Mutating an antibody against a ribosome-associated heat shock protein

A leucine on a strand, just ahead of a pair of glutamates, marks this site, and the starting antibody Fv contacts both its side chain and its backbone. It belongs to the target, a Thermotogota ribosome-associated heat shock protein implicated in recycling the 50S subunit. Every structure and binding effect described here is predicted by computation, not measured.

Target sequence: MRLDKFLKTNRIIKRRTVAQEVAKAGLVKKDGRILKPSYEVKPGDILEVSYGRRTLKILVTDDMKYQILEERFRGDEDEESN

Starting antibody: VH: QVQLQESGPGLVKPSETLSLTCTVSGGSISSSSYSWGWIRQPPGKGLEWIGSIFYSGSAYYNPSLKSRVTISVDTSKNQFSLKMNSMTAADTAVYYCARGGPLGGSSGGWRSSNAFAYWGQGTLVTVSS VL: QSALTQPPSVSGAPGQRVAISCTGSSANIGKNSYVHWYQQLPRTAPKLLIYGNSNRPSGVPDRFSGSQSGTSASLVITGLQPEDEADYFCQSFDYSKVRLVFGTGTKVTVL

Predicted structure:
């Protein structure tokens, strides 16, 4: 499954075209490396997705869903002053 | 209230397979938010994470051990297990099972399954001919 | 194989302050990962002491505190007690190596 489709199908990013732009912007990583929108997602992949106020680190499961390893929302009190 | 207990052999011969089981009591393994981990500690040394599993059966492993480790879960027995092939003397350690997460505050804007608040007592596994 | 560096030992007299550093990299400490701390008394399992950089679980005294800055974290013990003599380990997730990592460990000795 393509990365952009995976992100959309799992409702991590609502629109597929936005998922493509987020990946192109270098905001989706595996093993510290930036992934292209066309990357073939595999079960066992550990992905970092930064989108909006959310940083999400996930384990891809055998059914092409995910489990959350770590999640952070940037809130008002946690927001960088800049 | 949640308690974890390791069980399995204390002695393993070189090249053989280690099998350990962690029995969970006072709580259910069938929660989507917890991770279930195996961590080891050679005598007098530091801690090394082996791997973790979610109740769904999805697991992830320390890359240095991944080729010879399998972690599995049996929700009907409220247990998870470690199998480690090709044991050597360097694998002599105390083996712990532990429950990770979910820790973090919803109001704090974060959560993690990677912090282990509950540990078994540990079991020493010696690899000796 | 550990990616998090701690001093091998620190010591202090009862009532004093000690600090334990935990040094990592941008892959495992900083805005992309949280640091947790464990206390290990002799011949016992580790006990979670601090989670998410600075949070204390119920039952952990407020003389234990944690912080994170840059690619380093710190555990501070104020009002040092004889029962604080233990090994202390930091822990985070290394996203470039895709593994949970523990620090090298620090023995705290109470003089």
């Amino acid at each position: 499954m393509r990365l952009d489709k995976f992100l959309k199908t799992n409702r991590i990013i609502k629109r597929r075209t936005v998922a493509q732009e987020v990946a192109k912007a270098g905001l989706v990583k595996k093993d510290g490396r930036i992934l292209k929108p066309s990357y073939e997602v595999k079960p066992g992949d550990i992905l970092e997705v930064s989108y909006g106020r959310r940083t999400l680190k996930i384990l891809v499961t055998d059914d092409m869903k995910y489990q959350i390893l770590e999640e952070r929302f940037r809130g008002d009190e946690d927001e960088e002053s800049n | 209230q949640v308690q974890l207990q390791e069980s399995g052999p204390g002695l393993v011969k070189p090249s053989e397979t280690l099998s350990l089981t962690c029995t969970v009591s006072g709580g259910s393994i069938s929660s989507s938010s917890y991770s279930w981990g195996w961590i080891r500690q050679p005598p007098g040394k530091g801690l090394e994470w082996i791997g973790s599993i979610f109740y769904s059966g999805s697991a992830y492993y320390n890359p240095s051990l991944k080729s010879r480790v399998t972690i599995s879960v049996d929700t009907s027995k409220n247990q998870f297990s470690l199998k480690m092939n090709s044991m050597t003397a360097a694998d002599t350690a105390v083996y712990y099972c532990a429950r990770g997460g979910p820790l973090g505050g919803s109001s704090g804007g974060w959560r993690s399954s990677n912090a282990f608040a509950y540990w078994g007592q540990g079991t020493l596994v010696t690899v000796s001919s | 194989q550990s990616a998090l560096t701690q001093p091998p030992s620190v010591s202090g007299a009862p009532g004093q302050r000690v600090a334990i550093s935990c040094t990592g990299s941008s892959a495992n400490i900083g805005k992309n990962s949280y640091v947790h701390w464990y206390q290990q008394l002799p011949r016992t399992a580790p006990k979670l002491l601090i989670y998410g950089n600075s949070n204390r679980p119920s039952g952990v005294p407020d003389r234990f505190s944690g912080s994170q800055s840059g690619t380093s974290a710190s555990l501070v013990i104020t009002g040092l007690q004889p029962e604080d003599e233990a090994d202390y380990f930091c822990q985070s997730f290394d996203y470039s190596k895709v593994r949970l990592v523990f620090g090298t460990g620090t023995k705290v000795t109470v003089l």

Numbering is sequential along each chain. Antibody residues are labelled heavy or light, and all others, such as that leucine, L69, are the target's. Each mutant is built on and compared with the reference, the best design so far.

The mutation heavy S58Y replaces a CDR-H2 serine that rests against T61. The mutant ranks lower. It has no reliable pose, so its contacts cannot be read, though a ring may simply be too large here.

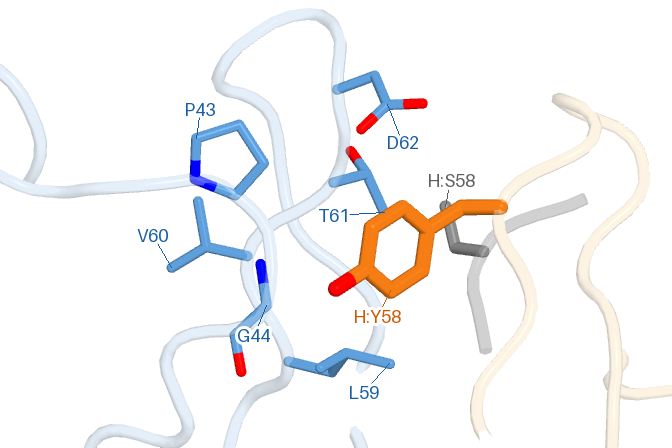
Heavy S58Y near L59, T61 and D62, with the old side chain gray, the new one orange and target residues blue. Dashes in these pictures mark polar contacts in a single prediction; only those that persist from model to model count as bonds in the text.

Heavy S113F alters a CDR-H3 serine that hydrogen bonds to the backbone of L69 through both its hydroxyl and its own backbone. The ranking is essentially unchanged. In a shifted pose, the ring lies along I68 through E71 and the backbone bond survives. The added contact may only offset the lost hydroxyl and the cost of fitting the ring.

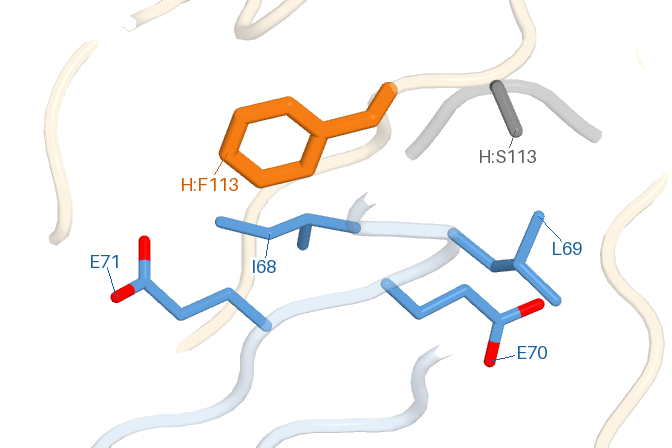
Heavy S113F with I68, L69, E70 and E71.

Heavy S56Q lengthens a CDR-H2 serine that grazes Q67. The modelled interface deteriorates. No dependable pose emerges, leaving only the guess that a longer side chain fits this turn poorly.

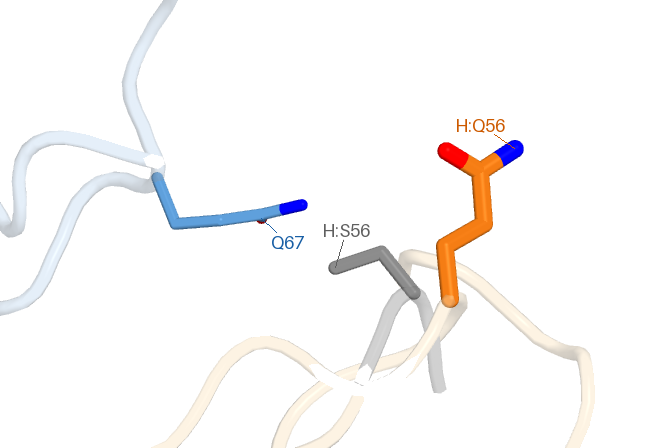
Heavy S56Q near Q67, with the mutant laid onto the earlier pose.

Heavy S113V returns to the serine bonded to the L69 backbone. This mutant ranks higher and becomes the reference. Valine keeps the backbone bond and nestles against L69. Its branched shape suits a strand, and it probably adds hydrophobic contact without the adjustment phenylalanine needs.

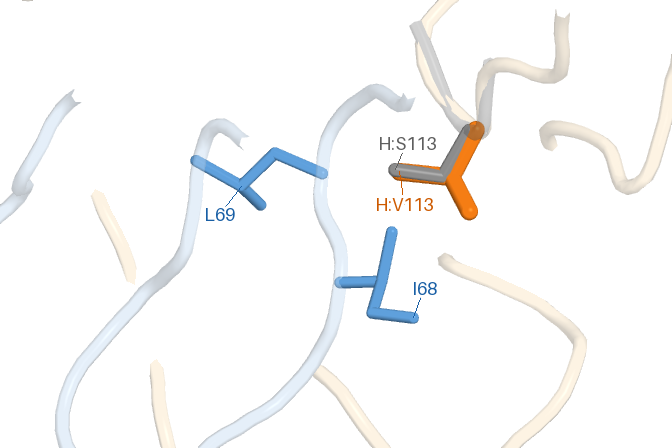
Heavy S113V with I68 and L69.

Heavy S58T adds a methyl group to the serine beside T61. The result ranks lower. Threonine touches L59 as well as T61, so the contacts do not explain the drop. Together with the tyrosine result, it suggests little tolerance for added bulk.

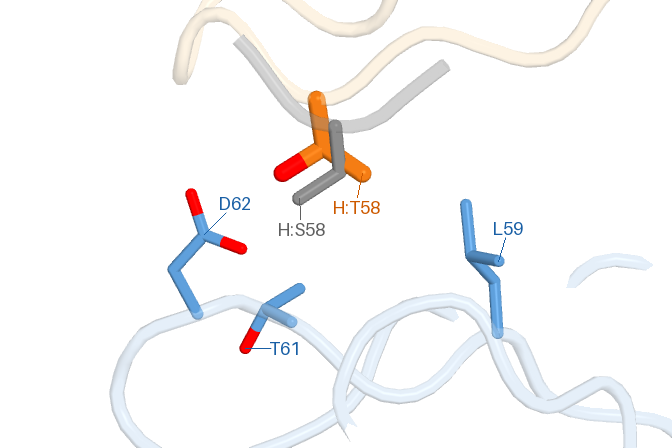
Heavy S58T with L59, T61 and D62.

Light Y34R replaces a CDR-L1 tyrosine that leans on E70 and R72 and hydrogen bonds to the latter. The modelled interface improves, and the mutation is kept. Arginine forms a salt bridge with E70, which plausibly outweighs having the positive K57 nearby. The pose also moves: heavy S58 gains a hydrogen bond to T61 and framework residue heavy K66 a salt bridge with D62, while heavy F54 and heavy Y60 leave L69. Some of the benefit may come from this rearrangement.

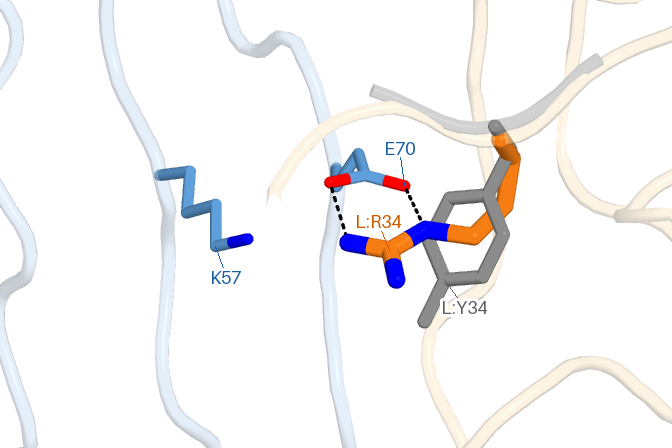
Light Y34R with K57 and E70, the old binder laid onto the new pose.

Heavy S56D puts a negative charge on a serine that now just reaches K65. The mutant falls below the reference. Aspartate finds no lasting partner despite the nearby lysine, and the shifted pose loses the bond from heavy S58 to T61. Since neutral glutamine also ranks lower, size or turn geometry may matter more than charge.

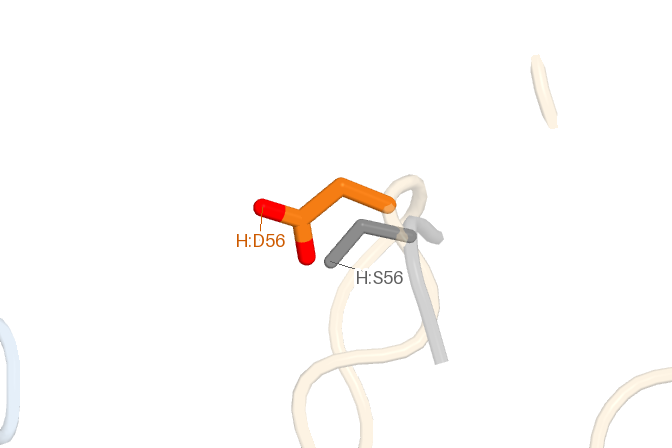
Heavy S56D, with the old binder laid onto the new pose and no target residue close enough to draw.

Heavy G108A adds a methyl to a CDR-H3 glycine that brushes R72, D76, E77 and E80. The ranking holds level, and the reference stays. Alanine only skims D76, apparently finding little to gain or disturb.

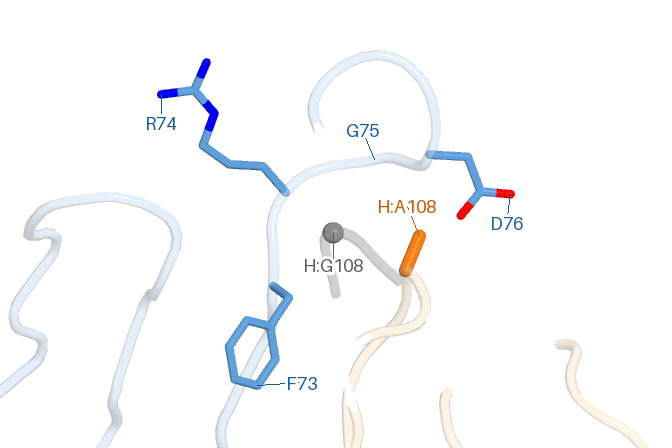
Heavy G108A near F73 through D76, the old binder laid onto the new pose.

Light F93L changes a CDR-L3 phenylalanine that sits on I46 and L69. The modelled interface deteriorates sharply. Leucine hardly reaches either residue, the pose moves, and heavy S58 loses its bond to T61. Being hydrophobic seems insufficient here: spanning this patch probably takes the reach of the ring.

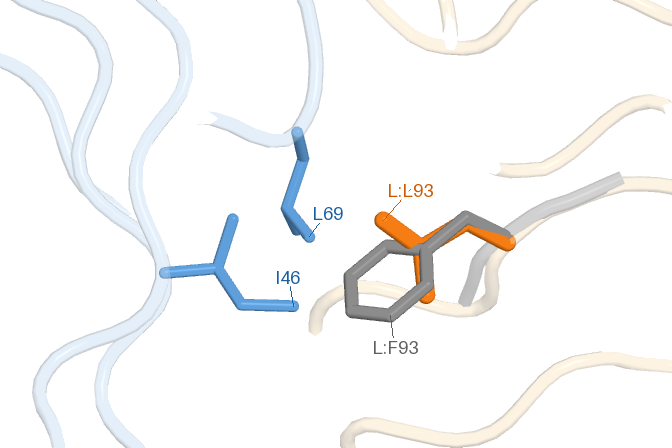
Light F93L with I46 and L69, the old binder laid onto the new pose.

Heavy S112V replaces a CDR-H3 serine in faint contact with L69 and E70. It ranks lower. Valine presses on E70 and the pose shifts, perhaps because a nonpolar group crowds the carboxylate that light R34 pairs with. The substitution that helps at heavy position 113 does not transfer next door.

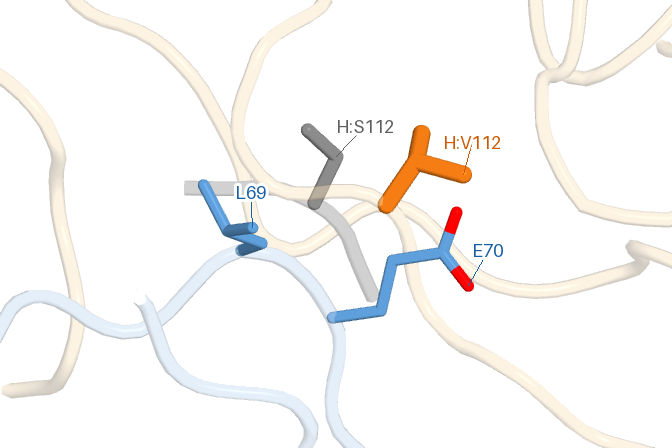
Heavy S112V with L69 and E70.

Light N32F swaps out a CDR-L1 asparagine that lightly touches K57 and E70. The mutant ranks below the reference. The ring makes only the same glancing contacts, and likely gains nothing from charged neighbours with which it cannot hydrogen bond.

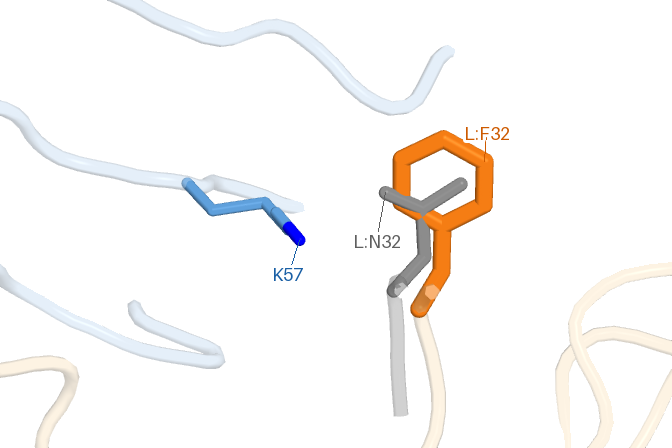
Light N32F with K57.

Heavy S112Y revisits the serine at the edge of L69 and E70. This mutant ranks far lower. Its pose cannot be trusted, but the trend from valine to tyrosine suggests a space too narrow for larger side chains.

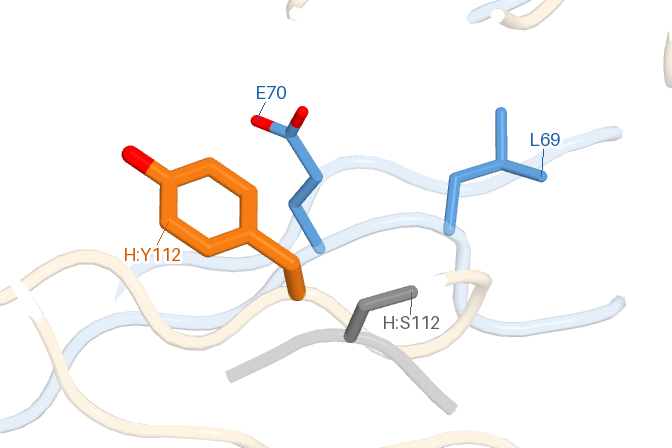
Heavy S112Y with L69 and E70.

Light N32R gives a positive charge to the asparagine that skirts K57 and E70. The modelled interface improves, making this the new reference. Arginine reaches a different partner, forming a salt bridge with D31, while light Y95 gains contact and a hydrogen bond with K57. Length and charge probably supply what phenylalanine cannot.

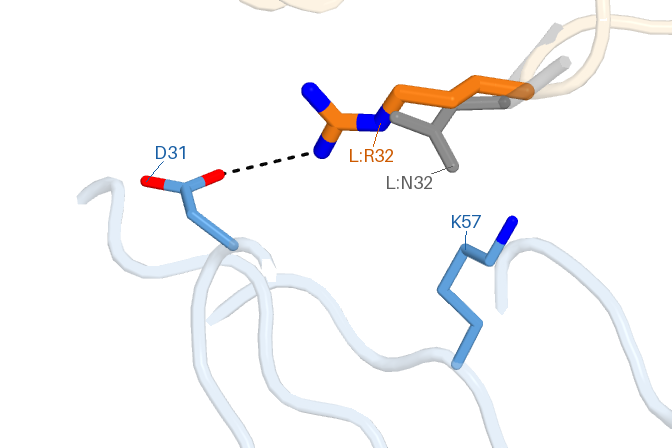
Light N32R with D31 and K57.

Heavy W110F shrinks a CDR-H3 tryptophan that now spreads over E48, T55, K57, E70, E71 and R72. The design ranks lower. Phenylalanine retains only E70 and R72, and as the pose shifts, heavy S52 and heavy S56 lose hydrogen bonds to Q67 and K65. The larger ring system seems needed to reach across neighbouring strands.

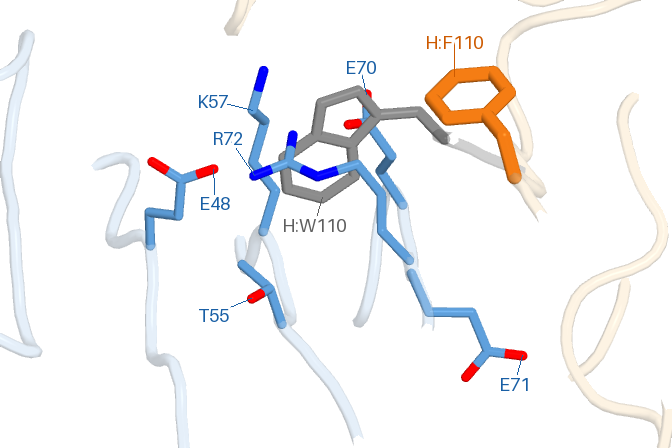
Heavy W110F with E48, T55, K57, E70, E71 and R72.

Heavy G105P stiffens CDR-H3 at a glycine with no persistent target contact. The mutant ranks higher and is carried forward. Proline rests against the helical D76, heavy G108 gains a hydrogen bond to R72, and heavy R111 settles against E71. Beyond its own contact, proline may hold the loop in a shape that suits the site.

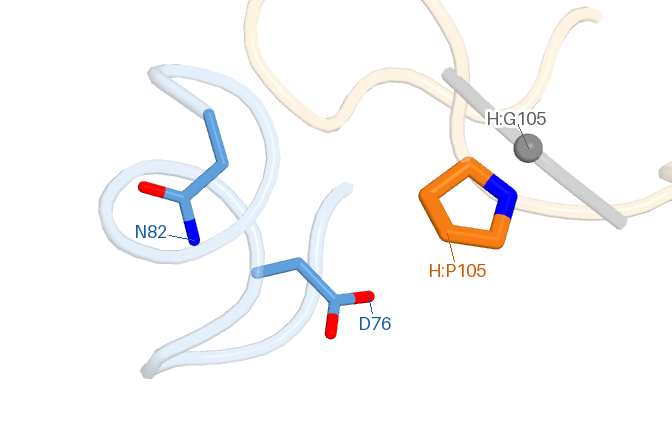
Heavy G105P with D76 and N82.

Heavy S107G removes a CDR-H3 side chain that grazes E80. The modelled interface deteriorates. Glycine makes no steady contact, but so faint a touch explains little, and added loop flexibility may be the greater cost.

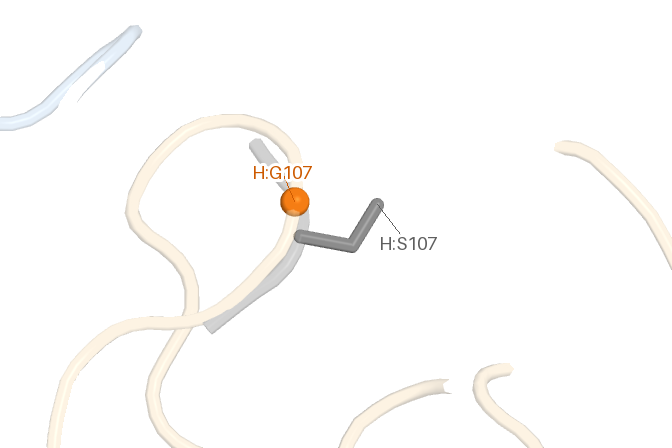
Heavy S107G, with no target residue close enough to draw.

The best design carries heavy S113V, heavy G105P, light Y34R and light N32R. It ranks far higher than the start, and its interface is predicted with confidence.

Final antibody: VH: QVQLQESGPGLVKPSETLSLTCTVSGGSISSSSYSWGWIRQPPGKGLEWIGSIFYSGSAYYNPSLKSRVTISVDTSKNQFSLKMNSMTAADTAVYYCARGGPLGPSSGGWRSVNAFAYWGQGTLVTVSS VL: QSALTQPPSVSGAPGQRVAISCTGSSANIGKRSRVHWYQQLPRTAPKLLIYGNSNRPSGVPDRFSGSQSGTSASLVITGLQPEDEADYFCQSFDYSKVRLVFGTGTKVTVL

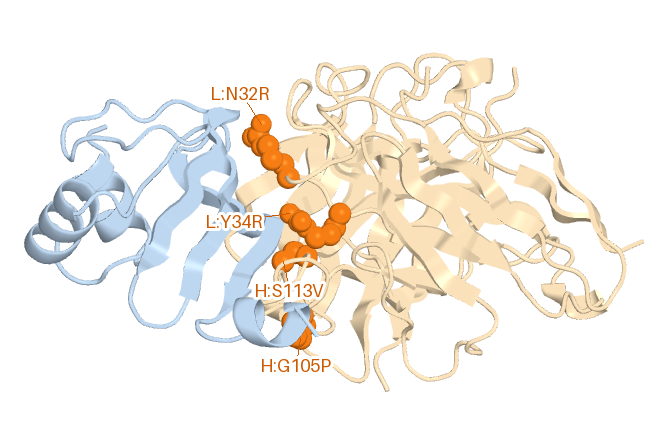
The final complex, with the target pale blue, the binder pale orange and side chains that differ from the start as orange spheres.

Against this target, the predictions favor a CDR-H3 that pairs backbone to backbone with L69 and E71, through heavy V113 and heavy R111, with a compact hydrophobic side chain on L69. They favor aromatic rings on the broad surfaces: light F93 over I46 and L69, and heavy W110 across T55, K57 and E70 through R72. Smaller replacements rank lower at both.

The predictions also favor long, positive side chains facing the acidic residues, light R34 at E70 and light R32 at D31, and a proline at heavy position 105 beside D76. Small serines are preferred at heavy positions 56 and 58, along T61 and K65 through Q67, and at heavy position 112 beside E70. The changes to avoid are enlarging those serines, placing a nonpolar ring at light position 32, and loosening CDR-H3 with a glycine at heavy position 107.